# Reading a Nanobody Interface on a PD(D/E)XK Endonuclease Domain

## The site and the starting nanobody

One arginine on a helix gives this site its character: long, positively charged and exposed, it invites acidic and aromatic partners. Around it lie glutamates, lysines and a few greasy or aromatic patches, so a binder must match charge in some places and shape in others. The target is a PD(D/E)XK endonuclease domain-containing protein, and the binder is a nanobody, a single antibody domain that makes contact mainly through three loops, CDR1, CDR2 and CDR3.

Target sequence: MGENSQNTNLASEYYVLSMLYRIGADAYLTLGNKKSVDIVVVKGGETLTIDVKGLKGTTNFPIDNVNKQDEKHYLIFVSFLNNIADPGCLPEVYIVPSQALALEHEEIGNQSLMYQNPKGNRRVVQLSRLRKTYKRYKDKWEYFVESPIVL

Starting nanobody sequence: QVQLVESVGGLVQPGDSLRLSCAASGPGGRLKVSAWFRQVPGKEREFVSHIVNRHVEFYADSVEGRFTISRDSAKRTVYLQMNTLAPEDTAAYYCAASREIPSGLSKPEAYGSWGQGTLVTVSS

The predicted pose of the binder on its target:
Amino acid sequence: MGENSQNTNLASEYYVLSMLYRIGADAYLTLGNKKSVDIVVVKGGETLTIDVKGLKGTTNFPIDNVNKQDEKHYLIFVSFLNNIADPGCLPEVYIVPSQALALEHEEIGNQSLMYQNPKGNRRVVQLSRLRKTYKRYKDKWEYFVESPIVL
Amino acid sequence: QVQLVESVGGLVQPGDSLRLSCAASGPGGRLKVSAWFRQVPGKEREFVSHIVNRHVEFYADSVEGRFTISRDSAKRTVYLQMNTLAPEDTAAYYCAASREIPSGLSKPEAYGSWGQGTLVTVSS
């Protein structure tokens, strides 16, 4: 399987949706017609939007549609750690507000958290960067519920 | 117009924890960015942390993993939970806020509203 195959994308989207349902989030899969919105969550009278980025391996995720003024948009990064075919695989997940990615230049003493590929078409974020600078966003499923359900 | 008031700081021992709060009062709407800075005499004001809206947090390398910023929008209050304090954390701590999301949030110039500061001393 390729790093960003359609099967990887679908697997990550359904994994995220399943996790949201298990915690009691009011989540809905989109019809795929909306750019960069895979899942919608209704919370506290607001609508939050989610763009799911799936990765078979451990390299980097393409990102787009980030805006420092959009407080209701999240990117969820799902790496299967080269174990996507293992039914027992626990993906590594980061739930990152779009604003956090958009505010890259506010980071003290560091280079940009995002870079454009050499063609200038797309920004990316490396899994290694998520593990370091964005580690506080690991498994932040509680962003999508008013009160986390204790199972 | 917005006034920011920090809680009383204190004298603590290395390894202790301390929680600072900063309450906003006065006219106006929502403060989109809240931040903490600190200053040791003779040095420039140093960025500690900021929070944008509900969840967007960023920390200086020197406090990452030990300090946590949070806010209670209903009370218009931002908090700084400081754990595992060390003598190098001794400083005057200032809260700052902005109604907009300016560029350069780690720089003091980004903020139009400031508290008076509160002293935190970690004995050596």

Residues are numbered sequentially along each chain, not by an antibody scheme. Every structure and verdict here is a prediction model's reading of the interface; nothing was measured in a laboratory.

The arginine is target R136. In the starting model, binder E57 and Y59 in CDR2 packed against it, and framework E64 formed a salt bridge with it. Elsewhere, binder R30 paired with target E71, and binder R54 with target E46. The parent sequence, meaning the best design so far, began as this nanobody.

## The P97 to A100 surface

The first variant combined V56I, S103Q and G104D. Binder V56, in CDR2, packed on target P97, Q99 and A100; S103, in CDR3, only grazed K68 and E106; G104 had no lasting contact. Together the substitutions were predicted to be strongly damaging. The model no longer placed the nanobody with confidence, so no new contacts can be read. Isoleucine's added bulk may have crowded the surface around A100, but the trio does not isolate it.

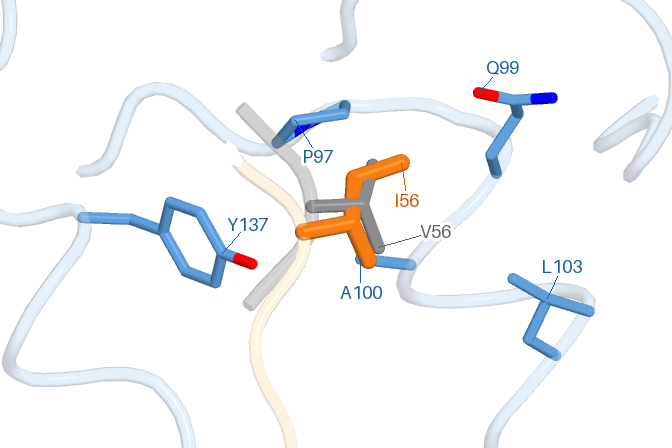
V56I in close-up, with the old side chain gray, the new one orange and target residues P97, Q99, A100, L103 and Y137 blue. Throughout, dashed lines are the polar contacts of just the one model drawn; the text counts only contacts that most of the models share.

A second variant changed V56 to phenylalanine, again with substitutions in CDR3: V56F, S103H and S106E. V56 and S103 had the contacts just described, while S106 had no steady one. Compared with the same parent sequence, this set too was predicted to be strongly damaging, and its placement was equally uncertain. A large aromatic ring may be too big for the space V56 occupied, though either CDR3 change could have contributed.

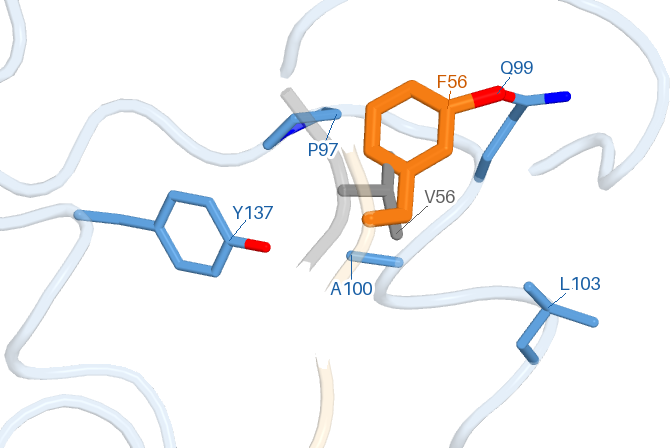
V56F in close-up beside target residues P97, Q99, A100, L103 and Y137.

## CDR3 beside K68

F58H, I101F and S103K came next. Binder F58 had no steady partner, I101 used its backbone to hydrogen-bond with target K68, and S103 lay lightly against K68 and E106. The model's verdict was strongly damaging relative to the parent sequence, again without a dependable placement. One possible reason is that a lysine at 103 would bring a second positive charge near K68, although E106 close by could partly offset it.

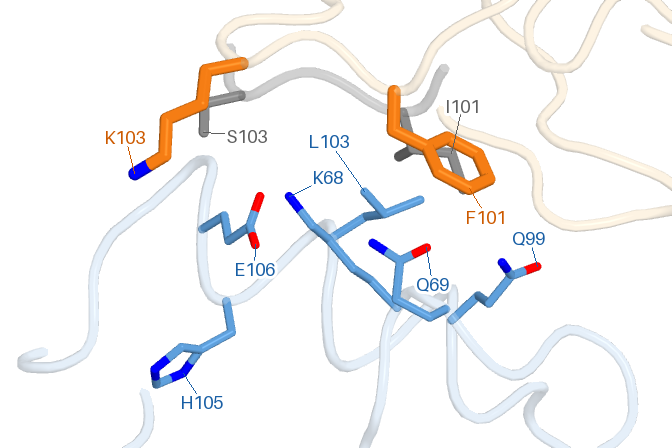
I101F and S103K in close-up, with target residues K68, Q69, Q99, L103, H105 and E106.

Another variant carried H55R, I101W and S106R. Binder H55 hydrogen-bonded to target Y74 and packed on Y74 and Y143; I101 had its backbone bond to K68, and S106 touched nothing steadily. Strong damage was predicted here as well, and the new side chains could not be placed reliably. Arginine lacks the aromatic ring that histidine offered to the two tyrosines, which may have mattered, but three changes were made at once.

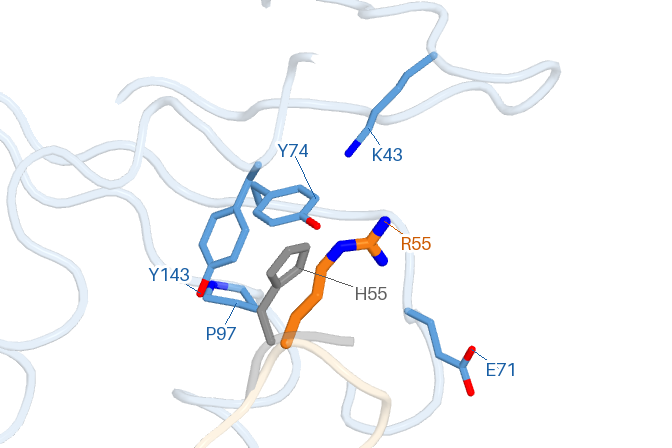
H55R in close-up, with target residues K43, E71, Y74, P97 and Y143.

With V56Q, F58N and I101E, the nonpolar V56 contact with P97, Q99 and A100 was altered along with I101, whose backbone bonded to K68, and F58, which had no steady contact. This variant was also predicted to be strongly damaging, with no trustworthy arrangement to inspect. Glutamine's polar end is probably a poorer match than valine for P97 and A100. The individual contributions remain unknown.

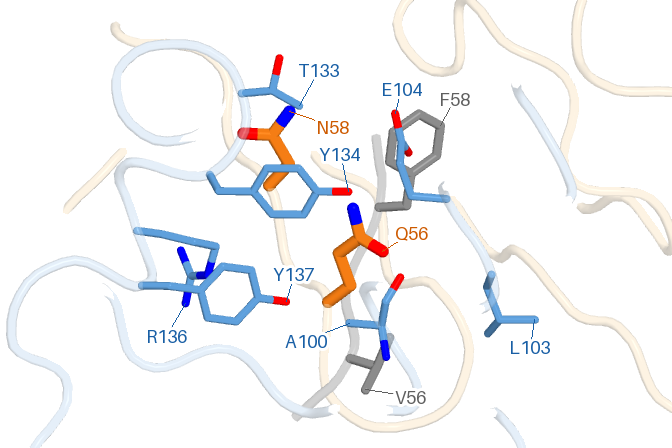
V56Q and F58N in close-up, with target residues A100, L103, E104, T133, Y134, R136 and Y137.

## E71 and its neighbours

N53G was a single substitution, so its effect can be read directly. Binder N53, in CDR2, packed on target E71 and hydrogen-bonded to Q99. Replacing it with glycine was predicted to be advantageous, and N53G was carried into the parent sequence. Yet G53 made only slight contact with E71 and Q99, so the contacts do not explain the gain. Glycine's small size and flexibility may have let the loop adopt a better shape.

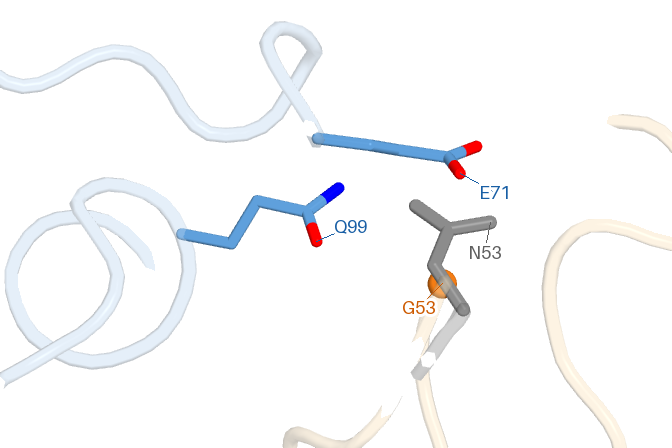
N53G in close-up, with target residues E71 and Q99.

The next variant joined R30Y, F58K and I101V. In the new parent sequence, binder R30 formed a salt bridge with target E71, F58 packed on L103, and I101 both packed on K68 and bonded to it through its backbone. As a set, the changes were predicted to be advantageous, and all three were carried forward. Y30 now packed on E71, K58 formed a salt bridge with E107, and V101 packed on K68 and Q69 with backbone bonds to both. Binder K32 also gained a side-chain hydrogen bond to the backbone of Q69, while the backbone bond from L105 to E107 was lost. Pairing lysine with the oppositely charged E107 is a plausible source of benefit, but credit belongs to the set.

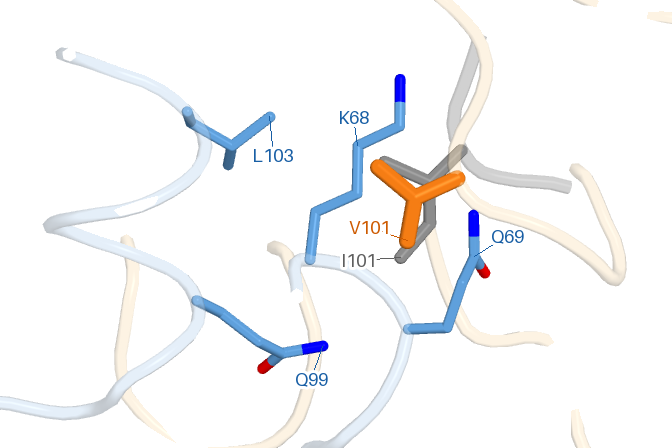
I101V in close-up, with target residues K68, Q69, Q99 and L103.

## Q69, Q99 and L103

V52L, V56I and E100Y were then introduced together. Binder V52 packed on target Q99 and L103, V56 on P97, Q99 and A100, and E100 made slight contact with Q69. The combination was predicted to be strongly damaging, so the parent sequence stood. Surprisingly, all three new residues kept their predecessors' contacts, and Y30 even gained a hydrogen bond to E71. The contact pattern therefore does not account for the drop; strain from the larger side chains is only a possibility.

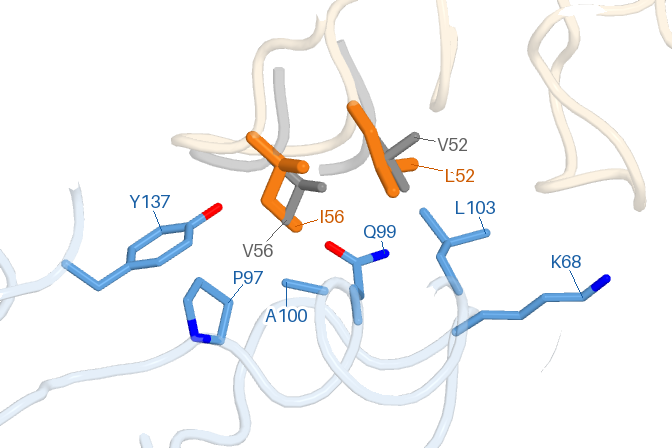
V52L and V56I in close-up, with target residues K68, P97, Q99, A100, L103 and Y137.

K32T tested one CDR1 position alone. The lysine's side chain hydrogen-bonded to the backbone of target Q69. Threonine was predicted to be damaging there and was not kept. T32 had no steady target contact, and V52 stopped packing on Q99. The simplest inference is that threonine is too short to replace lysine's reach.

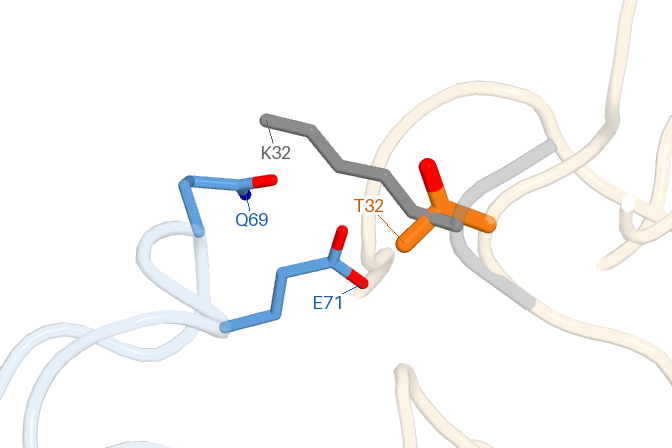
K32T in close-up, with target residues Q69 and E71.

A further variant brought in V52I, S103R and L105D. In the parent sequence, V52 packed on target Q99 and L103, S103 hydrogen-bonded to K68 and E106, and L105 packed on L103. The forecast was strongly damaging. I52 kept only L103, R103 bonded only to the backbone of E106, and D105 sat near the like-charged E107. That last clash of charge probably hurt, but it was not tested apart from the other two changes. New contacts from Y59 and E64 to R136 did not rescue the variant.

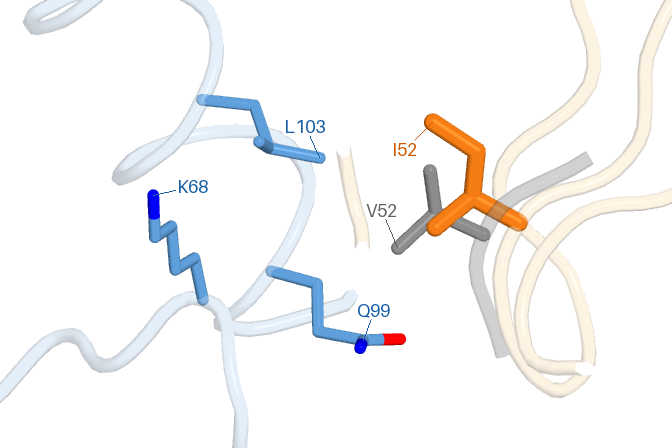
V52I in close-up, with target residues K68, Q99 and L103.

Y30F, G53S and V101L altered three positions that had already changed. Y30 packed on target E71, G53 scarcely met E71 and Q99, and V101 packed on K68 and Q69 with backbone bonds to both. This variant was predicted to be damaging, and the parent sequence was retained. F30 had only faint contact with E71, and L101 kept its contacts with K68 but not Q69. S53, by contrast, packed on E71 and hydrogen-bonded to Q99. Phenylalanine lacks tyrosine's hydroxyl and so offers less to a charged glutamate, a likely but unisolated weakness.

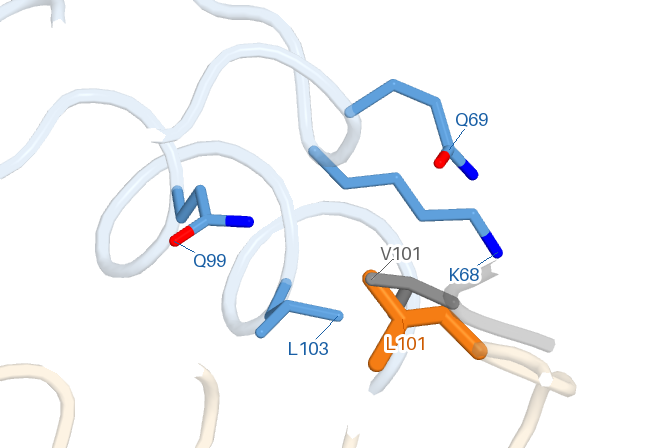
V101L in close-up, with target residues K68, Q69, Q99 and L103.

## From Y74 to R136

H55M was made alone. Binder H55 hydrogen-bonded to target Y74 and packed on Y74, P97 and Y143. Methionine in its place was predicted to be damaging. M55 still packed on all three residues but lost the hydrogen bond, even as Y30 gained one to E71. Grease alone seems not to replace a side chain that is both aromatic and polar.

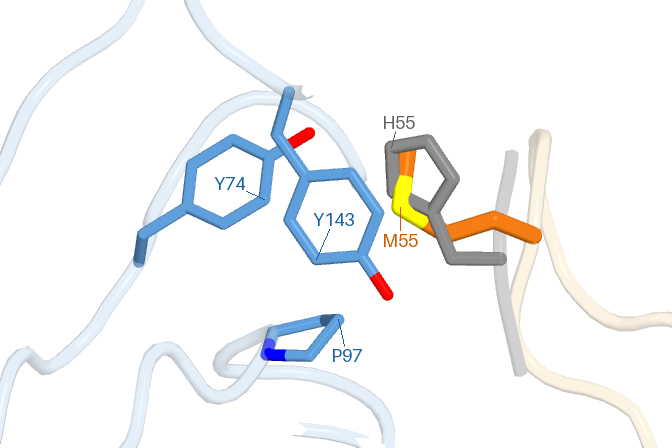
H55M in close-up, with target residues Y74, P97 and Y143.

G53S, Y59W and V101A followed as a set. G53 made light contact with target E71 and Q99, Y59 made light contact with R136, and V101 had its packing and backbone bonds at K68 and Q69. Strong damage was predicted, and nothing was carried forward. S53 hydrogen-bonded to both E71 and Q99, and W59 packed on R136, but A101 hardly met K68 or Q69. Alanine may simply be too small at 101; the gains elsewhere did not compensate.

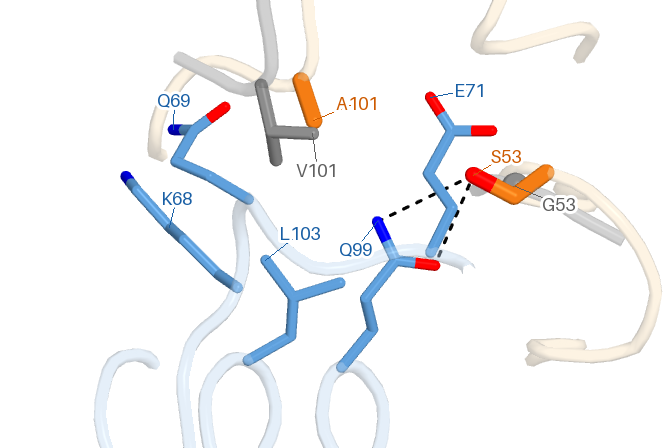
G53S and V101A in close-up, with target residues K68, Q69, E71, Q99 and L103.

## From A100 to E107

V56A, E100D and P102L came as another trio. V56 packed on target P97, Q99 and A100, while E100 and P102 lay loosely against Q69 and K68 respectively. The set was predicted to be advantageous, and all three substitutions joined the parent sequence. A56 kept the valine's packing, L102 still made only light contact with K68, and D100 had no steady partner. H55 and E57 gained backbone hydrogen bonds to Y137, and Y30 gained one to E71. Against this, the K32 bond to Q69 and V101's backbone bond to K68 disappeared. The smaller alanine may have let CDR2 settle closer to Y137, though the trio shares the credit.

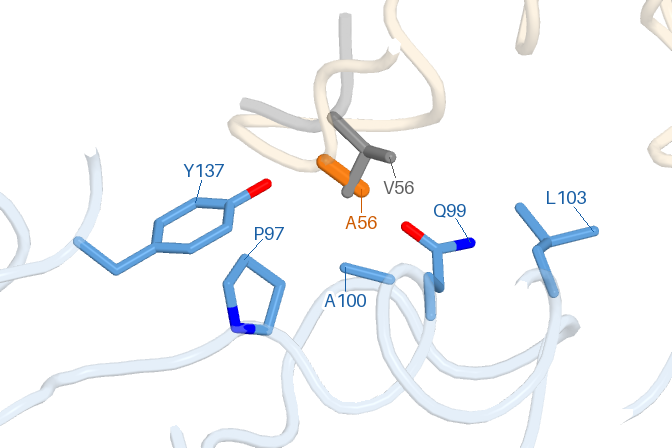
V56A in close-up, with target residues P97, Q99, A100, L103 and Y137.

K58R, Y59H and S103G were then compared with that parent sequence, in which K58 formed a salt bridge with target E107, Y59 packed on R136, and S103 hydrogen-bonded to K68 and E106. The prediction was damaging, so none was kept. R58 packed on E107 without the salt bridge, H59 made only slight contact with R136, and G103 lost both hydrogen bonds. Glycine has no side chain with which to make them, a probable part of the loss.

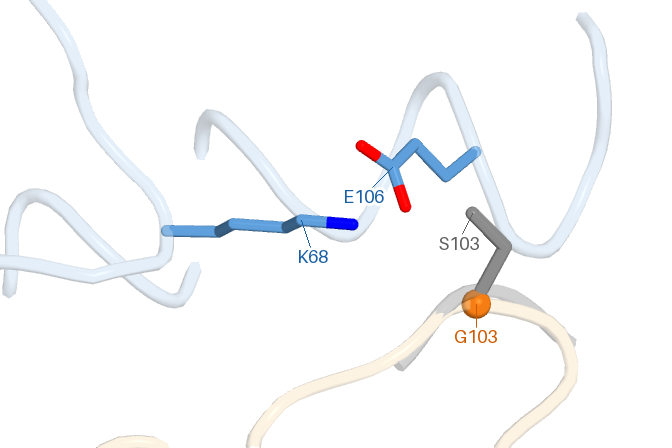
S103G in close-up, with target residues K68 and E106.

## The finished interface

The best design overall was the variant that added V56A, E100D and P102L to the earlier N53G, R30Y, F58K and I101V. It was predicted to be far better than the starting nanobody, with a confidently modelled interface.

Final nanobody sequence: QVQLVESVGGLVQPGDSLRLSCAASGPGGYLKVSAWFRQVPGKEREFVSHIVGRHAEKYADSVEGRFTISRDSAKRTVYLQMNTLAPEDTAAYYCAASRDVLSGLSKPEAYGSWGQGTLVTVSS

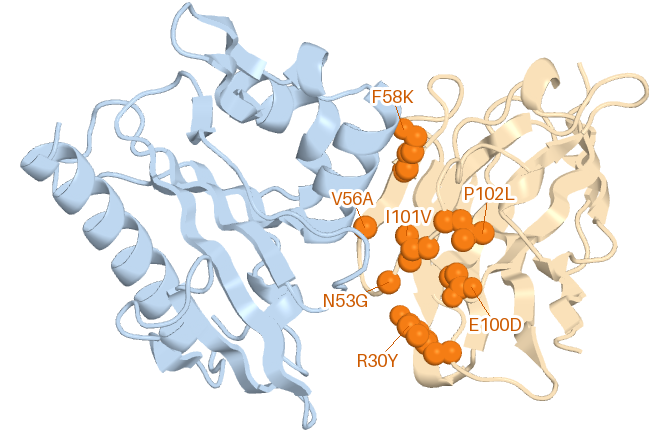
The whole final complex, with the target pale blue, the binder pale orange and the side chains that differ from the start shown as orange spheres.

## What this target asks of a binder

The predictions favor a CDR2 loop that is compact where it meets the target's P97, Q99 and A100. Alanine at binder position 56 belonged to an advantageous set, while isoleucine, phenylalanine and glutamine appeared only in strongly damaging ones. Glycine at 53 has firmer support because it was tested alone; serine there made more contacts, yet both sets containing it fared worse. At 52, valine is the safer choice against L103.

Charge and aromaticity matter around that core. Lysine at 58 suits E107, and tyrosine at 30 suits E71. Histidine at 55 serves Y74 and Y143, and the loss with H55M alone supports keeping it. Tyrosine at 59, with E57 and E64, addresses R136; R54 pairs with E46. Those three charged residues were never varied, so their importance is inferred from contacts.

In CDR3, the predictions favor valine at 101, serine at 103 for K68 and E106, and leucine at 105 against L103. Larger, smaller or acidic replacements at 101 all came in unfavorable sets, as did every replacement of S103. An acid at 105 is best avoided near E107. Lysine at 32 also merits keeping, since K32T alone was damaging, though its bond to Q69 is absent from the final model. Most of these lessons come from combined substitutions, and single changes would be needed to separate them.